# Designing a minibinder for the antibiotic biosynthesis monooxygenase of Epibacterium ulvae

Target sequence: MTSAPDIRIFLTGYIDIPETLYATVMAALPTHVALTRAERGCLTFEVSEDNAVSGRLRVFEIFKDQTAFDAHQLRTQQSQWYQITREIPRHFQTAVGHPPETR

Starting binder sequence: LERYRRRVREDPTLETALRVLEELKREYGGSEGFRRAAREAIETFRRRGPRAFMRAFEELLLTYVLPL

Folding the sequences together gives this model.
Amino acid sequence: MTSAPDIRIFLTGYIDIPETLYATVMAALPTHVALTRAERGCLTFEVSEDNAVSGRLRVFEIFKDQTAFDAHQLRTQQSQWYQITREIPRHFQTAVGHPPETR
Amino acid sequence: LERYRRRVREDPTLETALRVLEELKREYGGSEGFRRAAREAIETFRRRGPRAFMRAFEELLLTYVLPL
């Protein structure tokens, strides 16, 4: 008997919001979170402000498979959220079947 | 983004790398960070070949393309 492999896609990381964009990003964030959580393949989508680092948003995401993760990317790239945040460097790690190791 | 990784992996030529980076710029926008990283990745391809490019390309995707 063979078990199916765990094909979930995990993403962890953070972004540091520039001061000039902080109000705009934080105003747009609730809509982006709600729309992402409504995606059928989104299992977890958590974004929170870091308690110790000003302007940092920590991110934890789980999607059911690569197709779901790709669909999220396509929807997001077409969104106002992406236009607002596209210049902000990401500090992301991804893994399949388990959370990424801290680096 | 996986389709872009696959295209370069399956045809690891400088021409494909250039095409993929241009398509990414159009689809995801050409931020200043993206454009700088893309130029550096192409230089990496020229100097060290396609395997080194793939490592630089993955970092570019994770830093300047992948949305939240």

Every structure and binding effect described here is a prediction, and however reasonable it looks, none has been measured.

## The binder's N-terminus and helix 2

Q: Round 1 makes the mutation L1V at the binder's first residue. How does it compare with the starting design, the current baseline?

A: It is computed to be unfavorable. L1 rests against target Q73 and shares a backbone hydrogen bond with it. Valine is shorter and branches near the backbone, which may suit that contact less well, but the mutant has no reliable pose to confirm this. L1 stays.

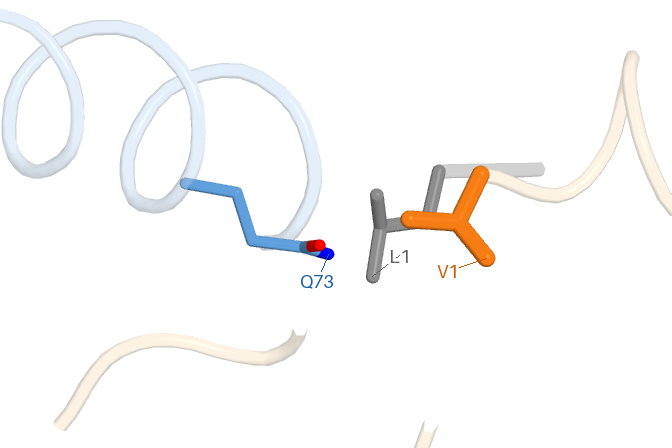
L1V beside target Q73, with the old side chain in gray, the new one in orange and target residues in blue. Each close-up shows one of several predicted models, with close polar atoms joined by dashes; the text goes by what most predictions agree on, which may be fewer bonds.

Q: Round 2 pairs R3Q in helix 1 with Y28E in helix 2. What follows?

A: The pair is computed to be unfavorable. Binder R3 has no consistent contact, whereas Y28 lies against target Q77 and Y82 and forms a backbone hydrogen bond with Y82. Trading its ring for a charge is the likelier cause, though the mutations are not separated and the mutant's placement is uncertain. Both are dropped.

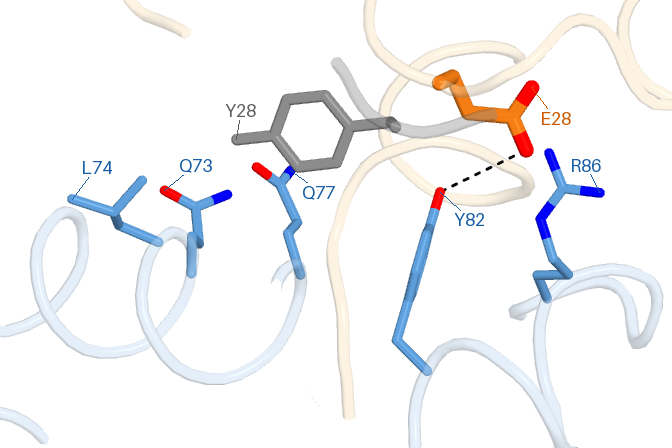
Y28E with target Q73, L74, Q77, Y82 and R86.

## The C-terminal tail and the loop before helix 3

Q: What happens in round 3, with L62F in helix 4 and L68I at the tip of the tail?

A: Together they are computed to be unfavorable. Binder L62 only grazes target R90, F92 and T94. L68 sits in a hydrophobic pocket formed by target V59, W81 and F92, with backbone hydrogen bonds to H32 and H72. Isoleucine might fit that pocket poorly, or phenylalanine might crowd the edge; no dependable pose settles it. Both leucines remain.

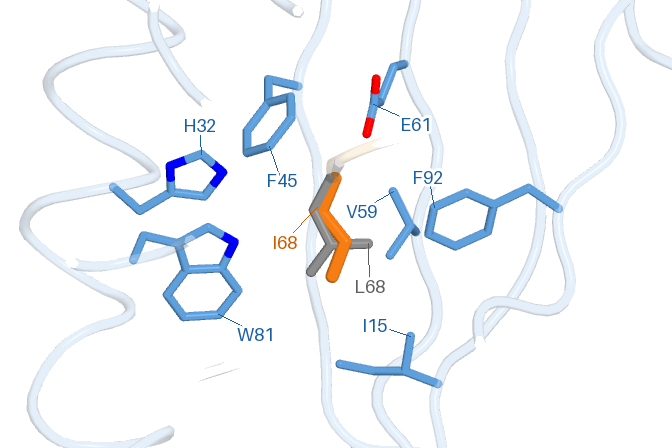
L68I among target I15, H32, F45, V59, E61, W81 and F92.

Q: Round 4 tries S31M in the loop before helix 3. How does it fare?

A: This mutation is computed to be unfavorable. Binder S31 sits against target E87, and a long, nonpolar methionine may be a poor neighbor for that acidic loop residue. The mutant cannot be placed with confidence, so this is an inference. Serine is kept.

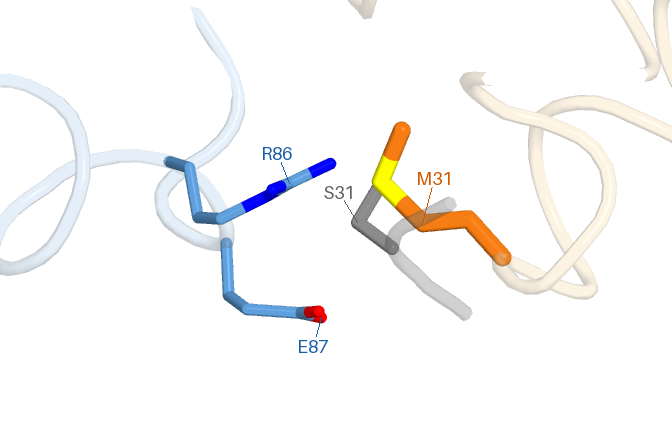
S31M near target R86 and E87.

Q: Round 5 combines R3K with L66N in the tail. What is the effect?

A: The combination is computed to be unfavorable, and no clear binding mode emerges. R3K conserves charge at a position without steady contact. Binder L66, however, touches target L11, F69, Q73 and F92 and makes a backbone hydrogen bond with R90. Putting a polar amide on that mostly hydrophobic patch is the more probable culprit. The baseline stands.

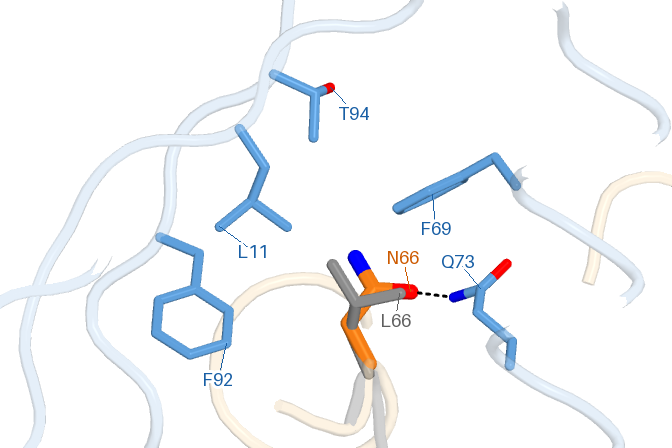
L66N with target L11, F69, Q73, F92 and T94.

Q: What about round 6, with T63R in helix 4 and L66F?

A: These too are computed to be unfavorable. Binder T63 leans on target P89, and its main chain hydrogen-bonds to that of R90. Arginine would bring positive charge near R90, while phenylalanine puts a rigid ring on the patch L66 covers. Either could interfere, and the pose is too uncertain to say which. Neither is kept.

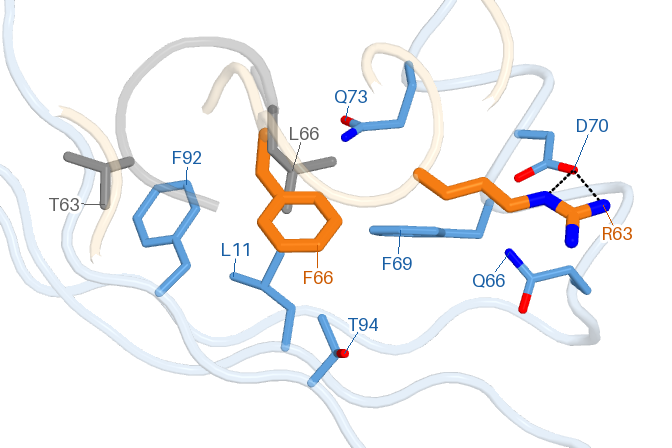
L66F and T63R, with target L11, Q66, F69, D70, Q73, F92 and T94 drawn.

Q: Round 7 introduces E32R in helix 3 and L66M. What do they do?

A: The pair is computed to be favorable. Binder M66 retains leucine's contacts with target L11, F69, Q73 and F92, along with the backbone bond to R90. Position 32 only brushes target E87 before and after, and binder L68 loses its contact with V59, so the contacts do not explain the gain. Replacing a negative charge with a positive one near E87 may help, as may methionine's flexibility. Both mutations enter the baseline.

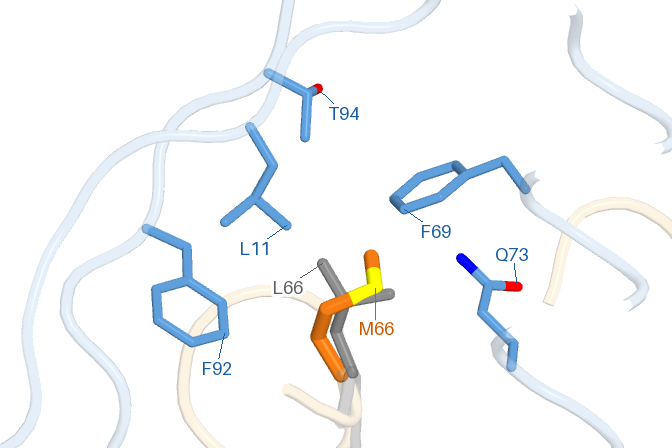
L66M with target L11, F69, Q73, F92 and T94.

## Around the target's Q73, Y82 and E87

Q: In round 8, Y28G accompanies Y64R in helix 4. How does the design respond?

A: The change is computed to be strongly unfavorable, leaving no trustworthy pose. Two binder rings disappear at once: Y28 from target Q77 and Y82, and Y64 from target P89. Glycine offers no side chain for packing and tends to destabilize helices, which could account for much of the loss, but Y64R may share the blame. Both tyrosines stay.

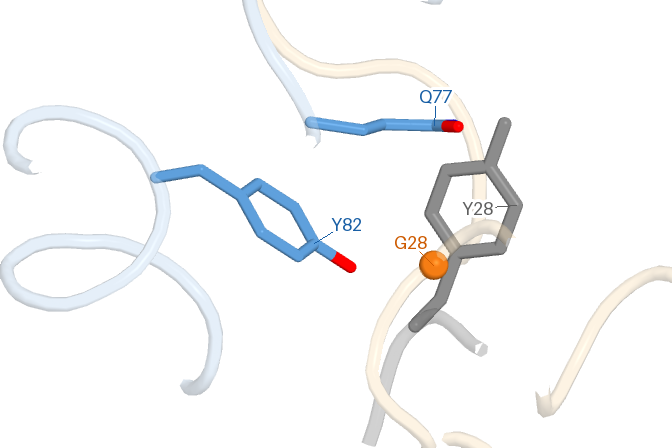
Y28G beside target Q77 and Y82.

Q: Round 9 makes L1F and M66F. What is the result?

A: This pair is computed to be highly unfavorable. In the baseline, L1 has a backbone hydrogen bond with target Q73, and M66 covers the patch around target L11, F69 and F92. The mutant's position is unresolved. Phenylalanine at 66 has now featured in two setbacks, suggesting a poor fit, although neither isolates it. The baseline is unchanged.

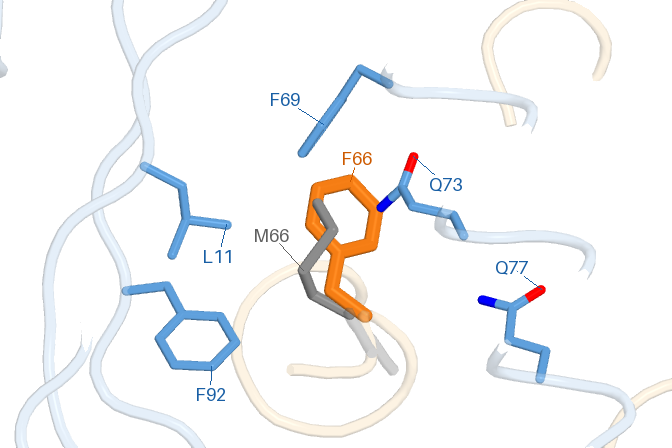
M66F with target L11, F69, Q73, Q77 and F92.

Q: How does S31R perform in round 10?

A: It is computed to be strongly unfavorable, with no convincing pose. Binder S31 touches target E87, so arginine might seem to offer a salt bridge, but target R86 is next door. Since uncharged methionine also fares badly here, side-chain size is a simpler explanation than charge alone. S31 remains.

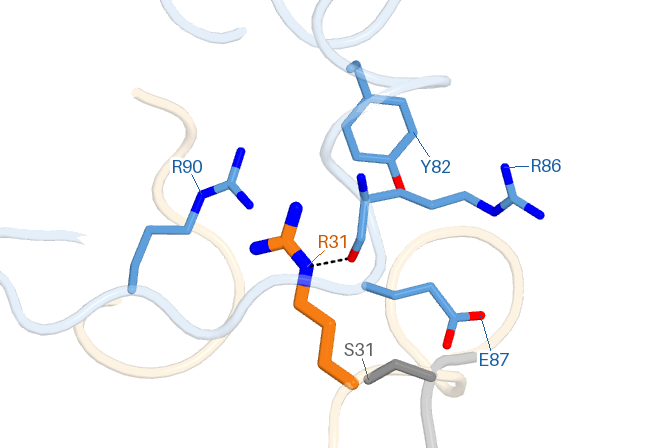
S31R near target Y82, R86, E87 and R90.

Q: Round 11 removes a hydroxyl group with Y28F. What comes of it?

A: The mutation is computed to be about neutral. Binder F28 lies against target Q77 and Y82 just as tyrosine does, and binder G29 picks up a backbone hydrogen bond with target R86. The ring appears sufficient for this contact. With no clear gain, the baseline keeps Y28.

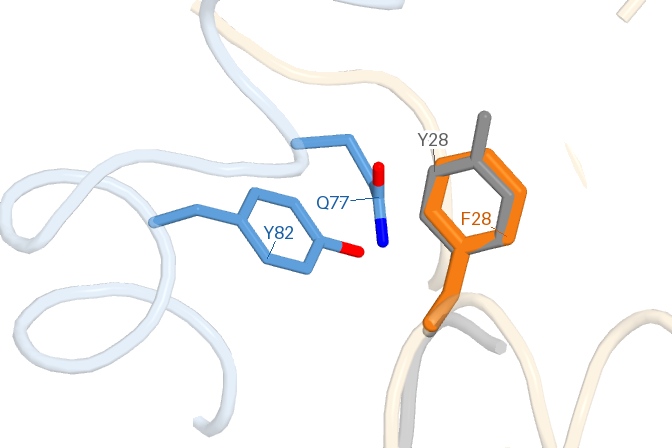
Y28F beside target Q77 and Y82.

## The pocket at W81 and F92 and its rim

Q: Round 12 places L68W at the binder's last residue. How does that turn out?

A: It is computed to be strongly favorable. In the baseline, L68 touches target I15, W81 and F92 and has a backbone hydrogen bond with H32. W68 keeps these, reaches V59 and R90, and restores the backbone bond with H72. The broad indole probably fills space that leucine leaves empty.

Elsewhere, binder S31, T63 and P67 gain contacts with target R86, P89 and Q77, respectively. Binder L1 loses its bond to Q73, and M66 loses contact with F69 and Q73, but these losses seem affordable. W68 joins the baseline.

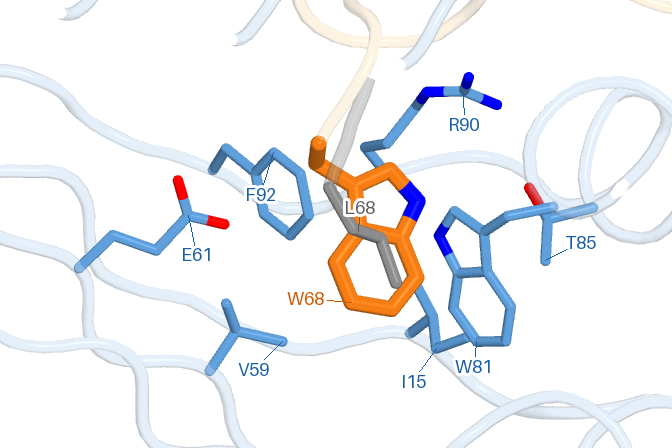
L68W among target I15, V59, E61, W81, T85, R90 and F92.

Q: Round 13 changes helix 4 with L62V and Y64H. What is the verdict?

A: The two are computed to be favorable. Binder L62 only skims target R90 and F92, while the shorter V62 settles against F92. H64 gives up tyrosine's packing on target P89 and only lightly touches Y82, R86 and R90. The closer fit at 62 is a plausible source of the gain, but neither mutation is tested alone. Both are carried forward.

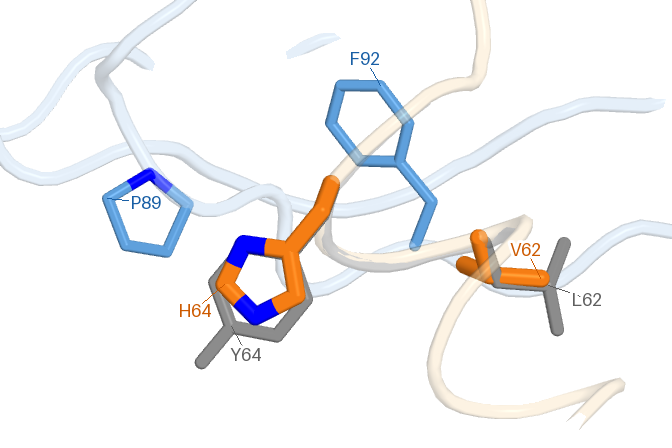
Y64H and L62V with target P89 and F92.

Q: What do L1M and S31T do in round 14?

A: Their joint effect is computed to be roughly neutral. Binder L1 no longer has a stable contact, and M1 merely brushes target Q73. T31 keeps serine's contacts with target R86 and E87, though binder R32 loses a backbone hydrogen bond with E87. Threonine's tolerance fits the idea that position 31 needs a small residue. Neither is adopted.

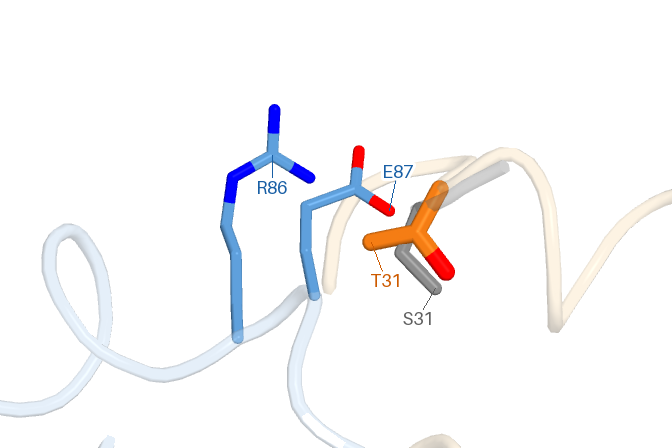
S31T near target R86 and E87.

Q: Round 15 makes the reversion W68L. How does it compare?

A: The reversion is computed to be strongly unfavorable. Binder L68 holds on to target W81, F92 and the backbone bond with H32, but loses I15, V59, R90 and the bond with H72. A contact gained between binder M66 and target F92 does not compensate. This single change supports the view that the pocket prefers tryptophan's bulk, and W68 stays.

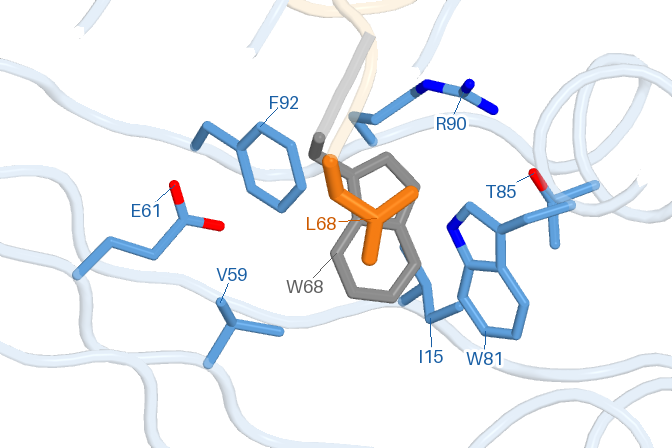
W68L among target I15, V59, E61, W81, T85, R90 and F92.

Q: Round 16 joins E27S in helix 2 with P67Q in the tail. What happens?

A: Jointly they are computed to be very unfavorable, and the mutant has no well-defined pose. Binder E27 shares a backbone hydrogen bond with target Q77. P67 nestles against target Q73, T76, Q77 and Y82, with a backbone bond to Q73. Losing proline's compact ring may loosen the tail just before W68, though E27S could contribute. Both are discarded.

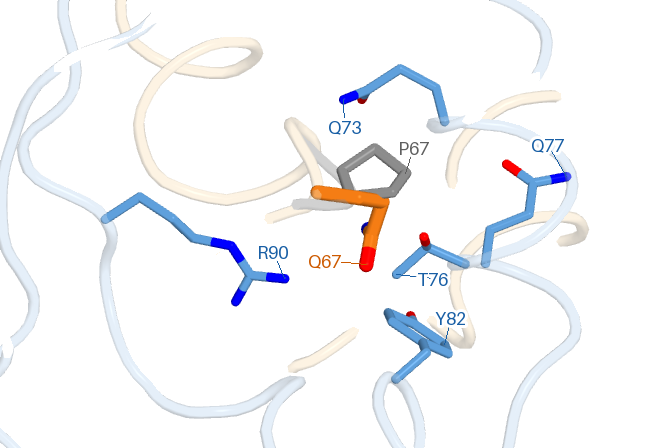
P67Q with target Q73, T76, Q77, Y82 and R90.

Q: Round 17 combines H64Y with W68L. What is the effect?

A: This combination is computed to be strongly unfavorable. Binder Y64 regains target P89, and M66 gains F92. L68 touches target V59, W81 and F92 and keeps the bond with H32, but loses I15, R90 and the bond with H72. W68L alone causes a large loss in round 15, so it probably dominates here, and tyrosine does not rescue it. The baseline holds.

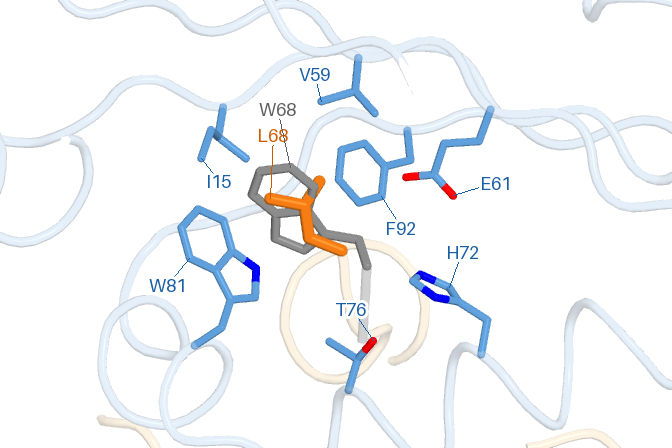
W68L among target I15, V59, E61, H72, T76, W81 and F92.

## The whole interface

The best design is the baseline from round 13, carrying E32R, L62V, Y64H, L66M and L68W. It is computed to be much more favorable than the start, and its interface is predicted with confidence.

Final binder sequence: LERYRRRVREDPTLETALRVLEELKREYGGSRGFRRAAREAIETFRRRGPRAFMRAFEELLVTHVMPW

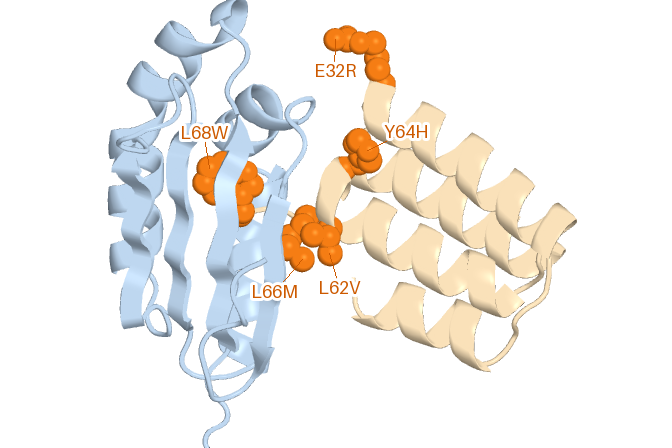
The final complex, with the target in pale blue, the binder in pale orange and side chains that differ from the start as orange spheres.

The predictions favor a binder anchored by its C-terminal tail. The clearest preference is for tryptophan over leucine at binder position 68, contacting target I15, V59, W81, R90 and F92, with backbone hydrogen bonds to H32 and H72. Ahead of it, P67 fits against target Q73, T76, Q77 and Y82, and a flexible nonpolar residue such as methionine suits position 66. Backbone bonds from binder T63 and M66 to target R90, and from V65 to Y82, hold this stretch in place.

Around that anchor, the predictions favor an aromatic ring at binder position 28 against target Q77 and Y82, and a small serine or threonine at 31 beside target R86 and E87. They also favor R32 near target E87, V62 against F92 and histidine at 64, though each is supported only as part of a pair.

The changes to avoid most clearly are shrinking binder W68 to leucine and putting long side chains at 31. Predictions from paired mutations also argue, less firmly, against removing the ring at 28, placing arginine at 63 or 64, using asparagine or phenylalanine at 66, and replacing P67 with glutamine.